Editing a helical minibinder against a halobacterial HNH protein

The target was a protein from Halobacteria that carries an HNH endonuclease signature motif, and the sequence used may be just one domain of it. Its binding site combined short helices with neighboring loops, exposing aromatic and aliphatic side chains among hydroxyl groups and acids. All structures and effects on binding described here were computed, and none was tested in an experiment.

Target sequence: MSAEFRRAVFERFEHRCPLSGIEHADLLTVSHILSRADHQQLAEDIENVVLLDWTHHVAFDAGLWTFDESGRIWLNPEFETASESLQRSLTGRHGEKVEELSLVADEHIEQHNAALDWWPPR

The 93-residue starting binder: MSFKFLELALEIFDLLMMEISSTEMSEELEKNAKELFESLKKFMDAYLSGEDVEEDVEIFLNAVSKVASDDDIDEDVKKEVAEKLIELAKLEQ

A model of the two together, with the target as the first chain:
């Protein structure tokens, strides 16, 4: 990933994770909606990425949460947590719209979600 | 590895990440935190690829221990991490 692209992604998401609000660059990663391994032509597509902290990034990649084309949060129905921190930043936000997530192109998140075994939600 | 194991690992990681985000990092904590992030990603990538995760989990748990033992980490966070590590150990049996 080029330094120019990384900088553009950070600027697009105001240098923070839109779920946790974390602003420490070392705690943030450029998260691909459609993976670089399977979609090399989208590796530097600005509409195929979200800036996330490492916790939300890993949870997204593991299929524990996703979002829809309106930026609304959806949790894997089997995912439960007793962690108050995760409840505040993720599981407690189920159904909430997060405006910054709408920066992802509809077609990318729709394709991602179609591959989830729990999508669409009941 | 069970879905509950994944959830507990993520909870442990989030506790430490949120603590680090609110703490002024020494050079040693910064180094150990980077190792923690990389070990979680590697463990999770192996899990998602259907690979044997046993070694990657051991590396992750060692990285957790290094960060959680740092003097800059709040004692209540250390206690909560320790409790979750006990829960994880029960799942490995």
């Amino acid at each position: 990933m080029s330094a120019e692209f990384r900088r553009a992604v950070f600027e697009r998401f105001e240098h923070r994770c839109p779920l946790s609000g974390i602003e420490h660059a070392d705690l943030l990663t450029v998260s691909h909606i459609l993976s670089r391994a399977d979609h090399q032509q989208l590796a530097e597509d600005i509409e195929n990425v979200v800036l996330l902290d490492w916790t939300h990034h890993v949870a997204f990649d593991a299929g524990l949460w996703t979002f829809d084309e309106s930026g609304r949060i959806w949790l894997n129905p089997e995912f439960e947590t007793a962690s108050e921190s995760l409840q505040r930043s993720l599981t407690g936000r189920h159904g909430e719209k997060v405006e910054e997530l709408s920066l992802v192109a509809d077609e990318h998140i729709e394709q991602h979600n179609a591959a989830l075994d729990w999508w669409p939600p009941r | 590895m069970s879905f509950k194991f994944l959830e507990l690992a993520l909870e442990i990681f989030d506790l430490l990440m949120m603590e680090i985000s609110s703490t002024e990092m020494s050079e040693e904590l910064e180094k150990n935190a980077k190792e923690l992030f990389e070990s979680l990603k590697k463990f999770m990538d192996a899990y998602l690829s259907g690979e044997d995760v046993e070694e990657d989990v051991e590396i992750f748990l060692n990285a957790v221990s290094k960060v959680a033992s740092d003097d800059d980490i709040d004692e209540d966070v250390k206690k909560e991490v320790a409790e979750k590590l006990i829960e994880l150990a029960k799942l490995e049996q």

The binder's first helix ran past the target's Leu64, Phe79, Thr55, Ser85 and Ile22, while its second faced Leu27, Trp54 and Val58. A script chose the edits, and each variant was compared with the parent sequence, meaning the best design up to that point.

The first variant, E7K, underperformed the parent sequence in silico. Glu7, in the binder's first helix, had rested against the target's Phe79 and hydrogen bonded to the backbone of Glu80. Lysine kept the ring contact but lost the bond, and a positive charge near this acidic loop apparently offered too little in return.

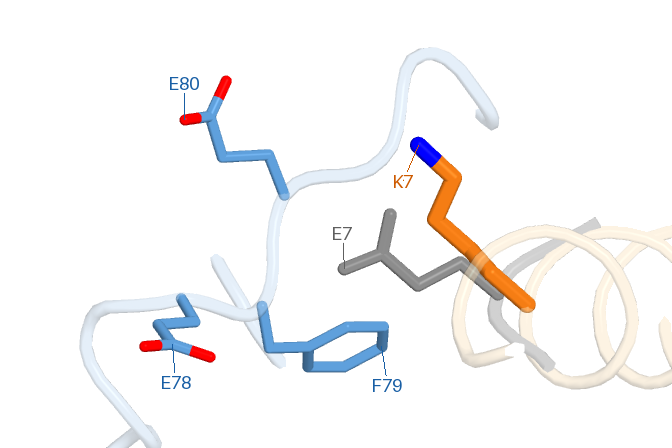
E7K beside the target's Glu78, Phe79 and Glu80, with the old side chain in gray, the new one in orange and target residues in blue. Dashes in these pictures mark polar contacts in a single prediction; the discussion ignores those that don't recur across predictions.

S21I, farther along the same helix, also underperformed. Serine had touched the target's Ile22, and isoleucine reached both Ile22 and Leu27. The added nonpolar contact looked favorable, so the contacts did not explain the result.

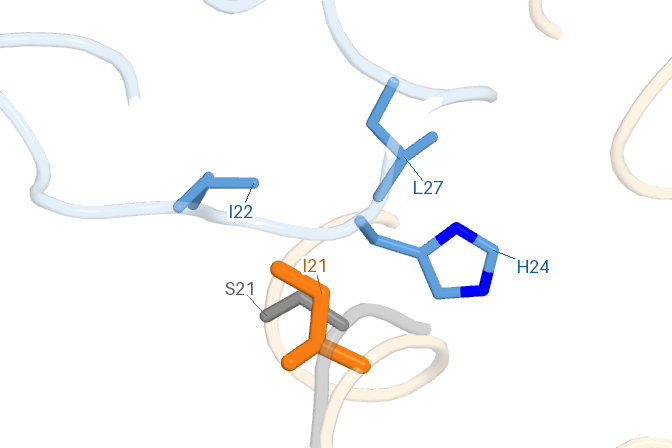
S21I near the target's Ile22, His24 and Leu27.

L40I, in the second helix, outperformed the parent sequence in silico and was carried forward. Both side chains met the target's Val58, but the binder's Leu10 now also reached Phe79 and Leu86, while its Met17 left Thr55. Isoleucine is the same size as leucine but branches closer to the backbone, which may have subtly reseated the helices on the target.

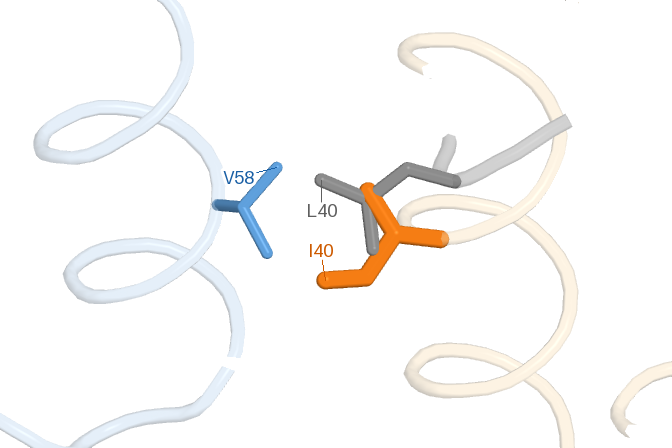
L40I opposite the target's Val58.

Trimming that residue with I40V gave a variant that underperformed. Valine still touched the target's Val58, and no contacts changed elsewhere. It shares isoleucine's branching but is one carbon smaller, so it perhaps filled the space less snugly.

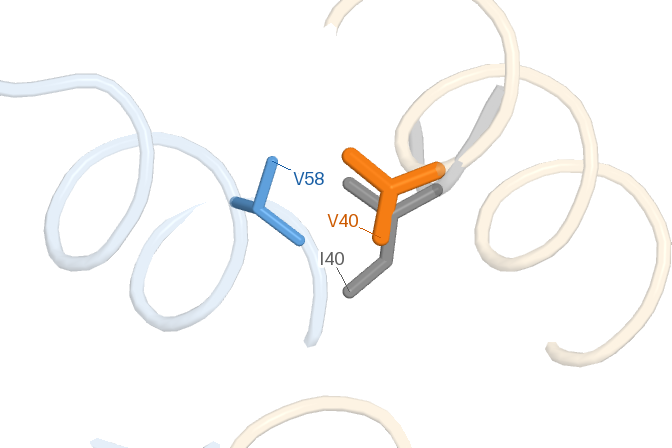
I40V with the target's Val58.

With E7V, the binder outperformed its parent sequence in silico, and the edit was kept. Valine gave up glutamate's contact and backbone hydrogen bond with the target's Glu80 but stayed against Phe79. The binder's Leu10 traded Phe79 for Thr55 and Ala59, and its Met17 gained Trp54. Since lysine and valine both lost the hydrogen bond, that loss alone could not account for lysine's result. A compact, uncharged side chain probably suited the aromatic neighbor better than either long, charged one.

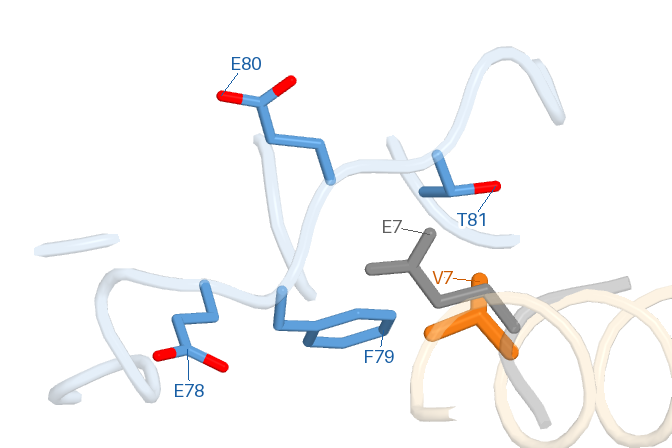
E7V alongside the target's Glu78, Phe79, Glu80 and Thr81.

I40M underperformed in silico. Methionine kept the contact with the target's Val58, but the binder lost the hydrogen bond from its Asp14 to Thr55, along with contacts from Leu6 to Leu64 and Met17 to Asp53. Its Met18 did gain Ile22. With leucine, valine and methionine all behind isoleucine, this position seemed to need both the right volume and the right shape.

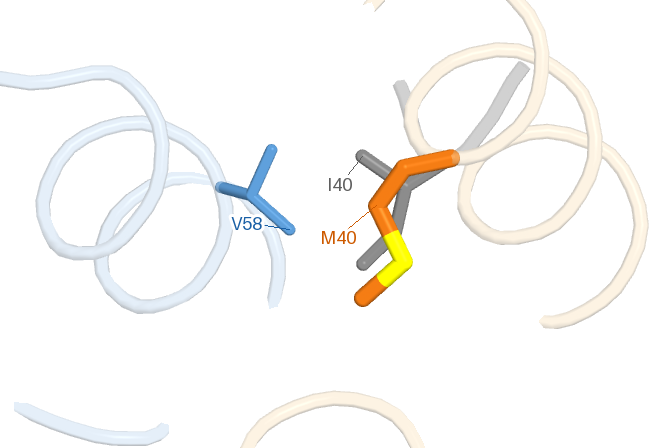
I40M facing the target's Val58.

L10F, in the first helix, likewise underperformed the parent sequence. Leucine had nestled among the target's Thr55, Ala59 and Leu86, and phenylalanine exchanged Thr55 for Val58. The binder's Asp14 lost its hydrogen bond to Thr55 and formed new ones to Ser89 and the Leu86 backbone, while its Leu6 and Met17 left Leu64 and Trp54, respectively. The larger, rigid ring may have nudged the helix out of place.

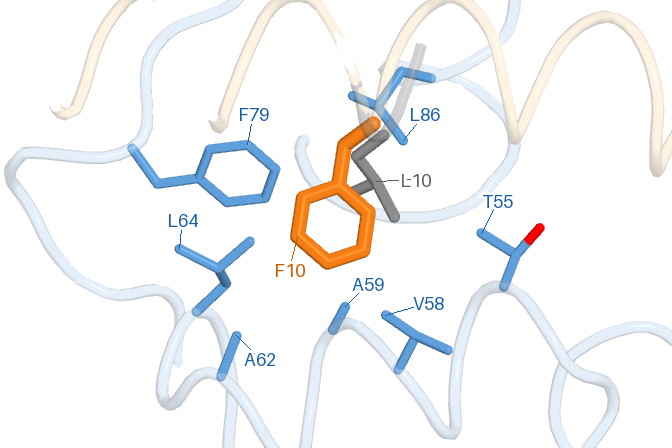
L10F among the target's Thr55, Val58, Ala59, Leu64, Phe79 and Leu86.

A variant combining L6R, F37S and K41N underperformed in silico. In the first helix, Leu6 had lain against the target's Leu64, whereas arginine only grazed Ala62. In the second, Ser37 retained Trp54 but lacked phenylalanine's reach to Leu27. Asn41 hydrogen bonded to His57, replacing lysine's Trp54 contact and salt bridge with Asp61. The binder's Asp14 again lost its bond to Thr55. Reduced nonpolar coverage was a plausible cause, but no single edit could be blamed.

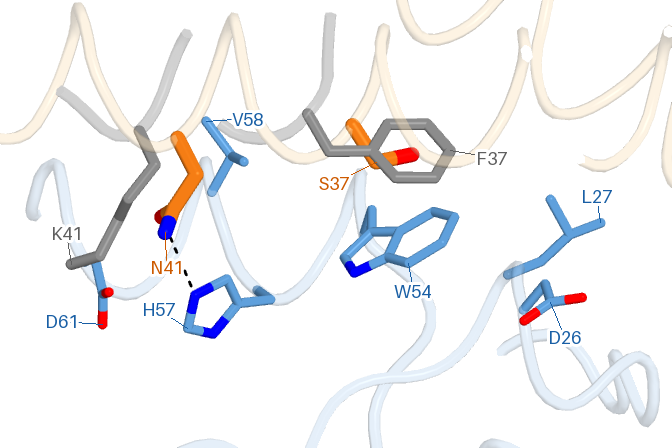
K41N and F37S near the target's Leu27, Trp54, His57 and Asp61.

Together, the first-helix edits V7A, E11Q and M18Y underperformed by a wide margin. Ala7 still touched the target's Phe79, though with less surface to offer. Gln11 stayed beside Ser83 but lost glutamate's hydrogen bond to Thr81. Tyr18 leaned on Ile22, which methionine had only brushed, while the binder's Ile20 and Ser21 lost Leu27 and Ile22, respectively. The missing bond, the smaller alanine and the bulky tyrosine could each have contributed.

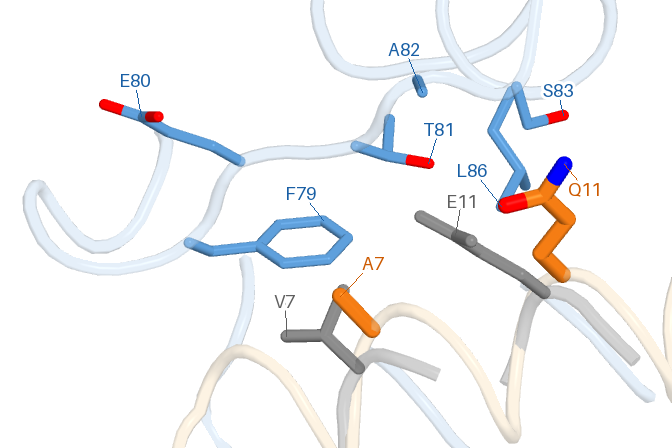
E11Q and V7A along the target's Phe79, Thr81, Ser83 and Leu86.

The combination of F3M, L10F and D14N, all in the first helix, performed about level with the parent sequence, which stayed in place. Of phenylalanine's target partners Leu64, Glu78 and Phe79, Met3 kept only Glu78. Phe10 now covered Leu64 and Phe79 along with Val58 and Ala59, leaving Thr55 and Leu86. Asn14 lost the Thr55 hydrogen bond but bonded to Ser85 and Ser89. Because L10F alone had underperformed, its companions may have offset the cost, perhaps by making room for the ring.

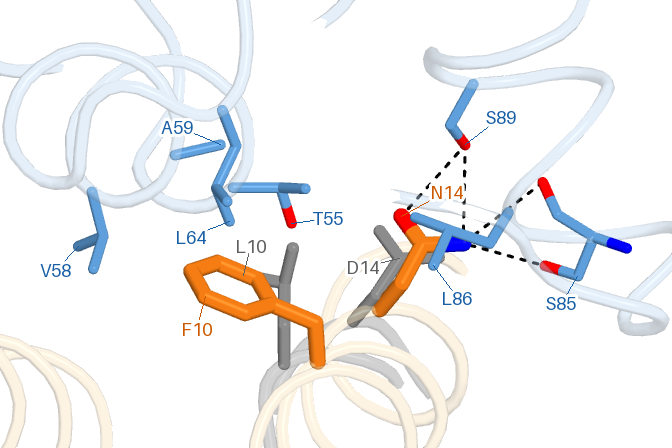
L10F and D14N with the target's Thr55, Val58, Ala59, Leu64, Ser85 and Ser89.

F37R made little difference in silico and was not kept. In the second helix, arginine preserved phenylalanine's contact with the target's Trp54 but not with Leu27, and the binder's Met17 drew away from Leu27, Asp53 and Trp54. Arginine's flat, charged end can sit well against a tryptophan ring, which might have made up for those losses.

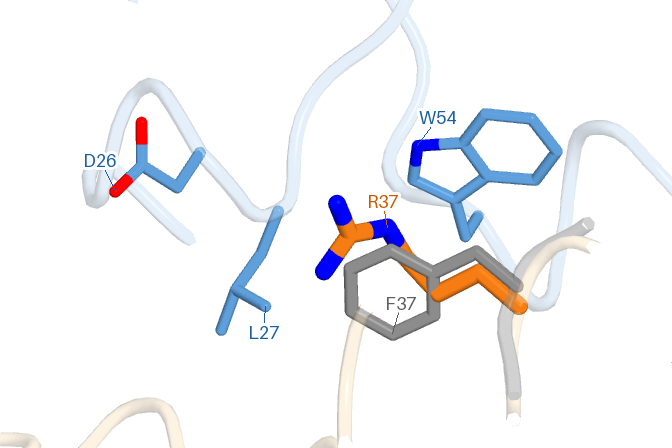
F37R next to the target's Asp26, Leu27 and Trp54.

The variant carrying D14N, M17I and F37H outperformed the parent sequence in silico, and all three edits were carried forward. Asn14 kept aspartate's hydrogen bonds to the target's Thr55 and Ser85 while removing a negative charge from the face of an acidic protein. Ile17 held Leu27 and Trp54 but dropped methionine's contact with Asp53. His37 gave up Leu27, stayed against Trp54 and added a hydrogen bond to it. The binder's Lys41 lost Trp54 and its salt bridge with Asp61, suggesting that neither was essential. The gain belonged to the set, as none of these edits was tried alone.

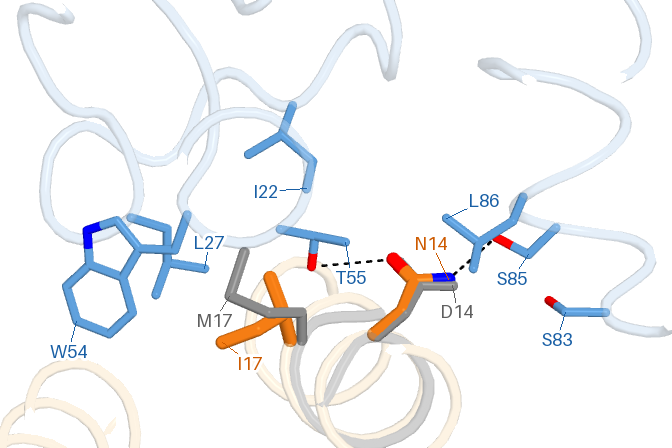
D14N and M17I among the target's Leu27, Trp54, Thr55, Ser85 and Leu86.

On this new parent sequence, L10F underperformed. Phenylalanine kept leucine's contacts with the target's Thr55, Val58, Ala59 and Phe79 and added Leu86. However, the binder's Leu6 left Leu64 and its Ile17 left Leu27, which Met25 now touched. Extra bulk here again seemed to disturb the fit farther along the helix.

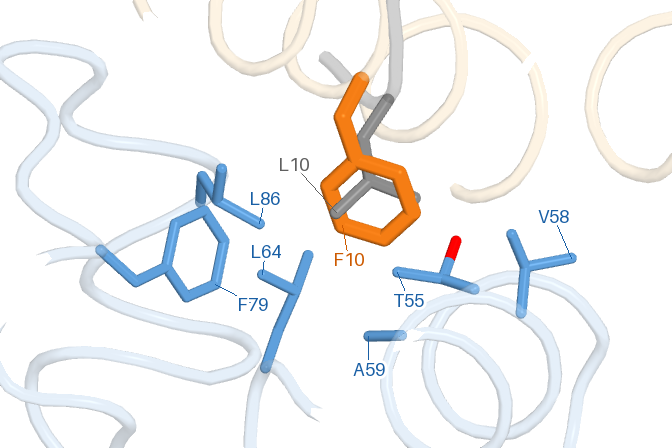
L10F surrounded by the target's Thr55, Val58, Ala59, Phe79 and Leu86.

F3M by itself roughly matched the parent sequence in silico and was set aside. At the start of the first helix, methionine retained the target's Leu64 and Glu78 but lost Phe79. The contact between the two aromatic rings apparently contributed little.

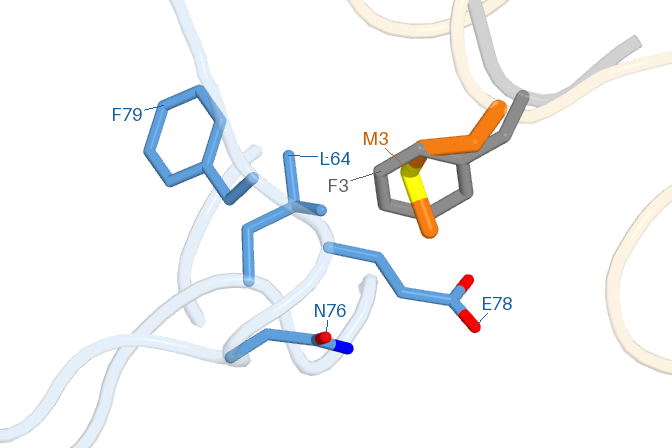
F3M near the target's Leu64, Glu78 and Phe79.

For Y47F, computed performance was essentially unchanged, so tyrosine stayed. Neither ring made a lasting contact with the target from this second-helix position, which probably left the hydroxyl with no role in the interface.

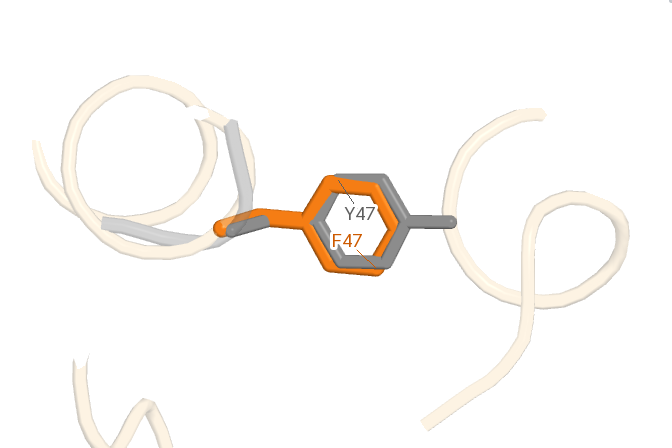
Y47F, with no target residue close enough to be drawn.

L6P came out about even with the parent sequence and was not adopted. Proline lost leucine's contact with the target's Leu64, and the binder's Phe3 and Leu10 both left Phe79. Proline usually disrupts helices, but may have been tolerated this close to the start of one. The result also suggested that losing the Leu6 contact was not what had held earlier variants back.

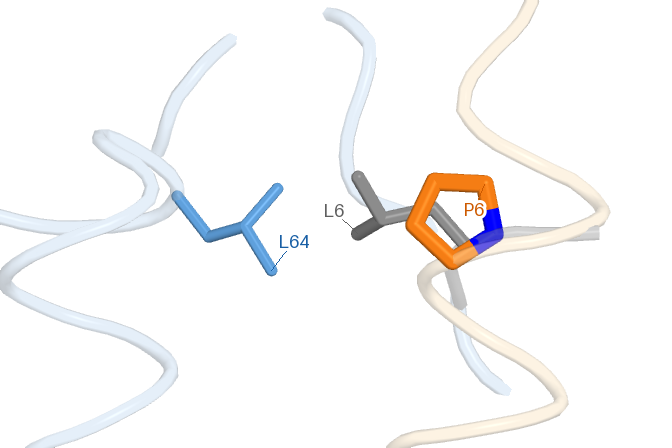
L6P beside the target's Leu64.

F3R was similarly neutral in silico, leaving the parent sequence as it was. Arginine abandoned the target's Leu64 and Phe79 and formed a salt bridge with Glu78, while the binder's Leu10 lost Phe79. The charge pair may have balanced the lost packing, or this end of the helix may simply have mattered little.

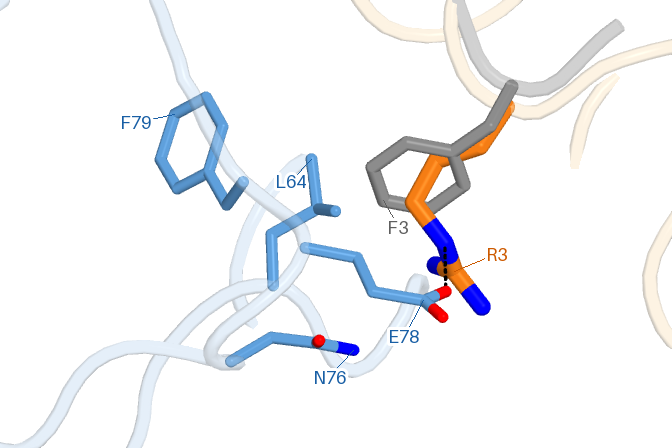
F3R with the target's Leu64, Asn76, Glu78 and Phe79.

Combining L10F, T23I and Y47F gave a variant that underperformed in silico. Phe10 again added the target's Leu86 to leucine's contacts, while the binder's Ile17 lost Leu27. In the binder's loop, Ile23 only skimmed the target's His24, as threonine had, and position 47 remained out of contact. L10F was the likeliest cause, given its result alone on the same parent sequence, although T23I was never isolated.

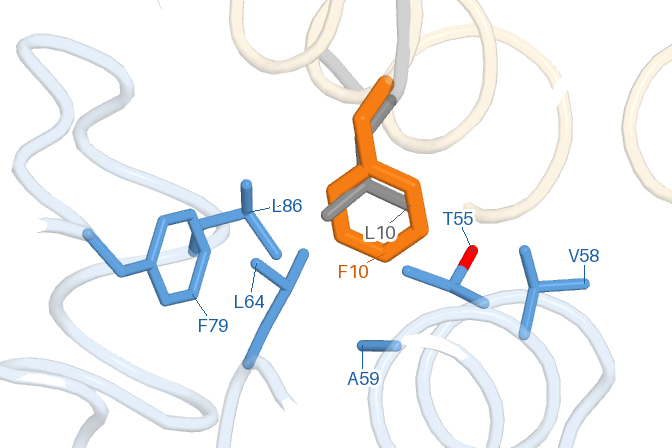
L10F amid the target's Thr55, Val58, Ala59, Leu64, Phe79 and Leu86.

The best design overall carried E7V, D14N, M17I, F37H and L40I. It far outperformed the starting binder in silico, and its interface was predicted with confidence.

Final sequence: MSFKFLVLALEIFNLLIMEISSTEMSEELEKNAKELHESIKKFMDAYLSGEDVEEDVEIFLNAVSKVASDDDIDEDVKKEVAEKLIELAKLEQ

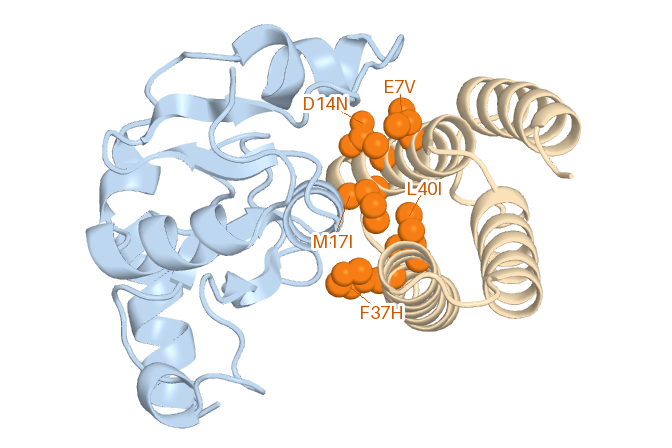
The final complex, with the target in pale blue, the binder in pale orange and side chains that differ from the start as orange spheres.

For this target, the predictions favored closely fitted aliphatic side chains at the center of the interface: the binder's Val7 against the target's Phe79, Leu10 among Thr55, Val58, Ala59 and Phe79, and Ile40 against Val58. Around the target's Trp54, they favored the binder's Ile17 and His37, as a set with Asn14 hydrogen bonding to Thr55 and Ser85. The binder's Phe13 also met Trp54 and its Met44 met Val58, though neither was varied. Its Glu11 bonded to Thr81 and the Ala82 backbone, and was replaced only in a combination that fared far worse. Binder positions 3, 6 and 47 tolerated the substitutions tried. The predictions argued against lysine at 7, phenylalanine at 10, isoleucine at 21, and valine or methionine at 40, and they generally rewarded a good fit over added bulk.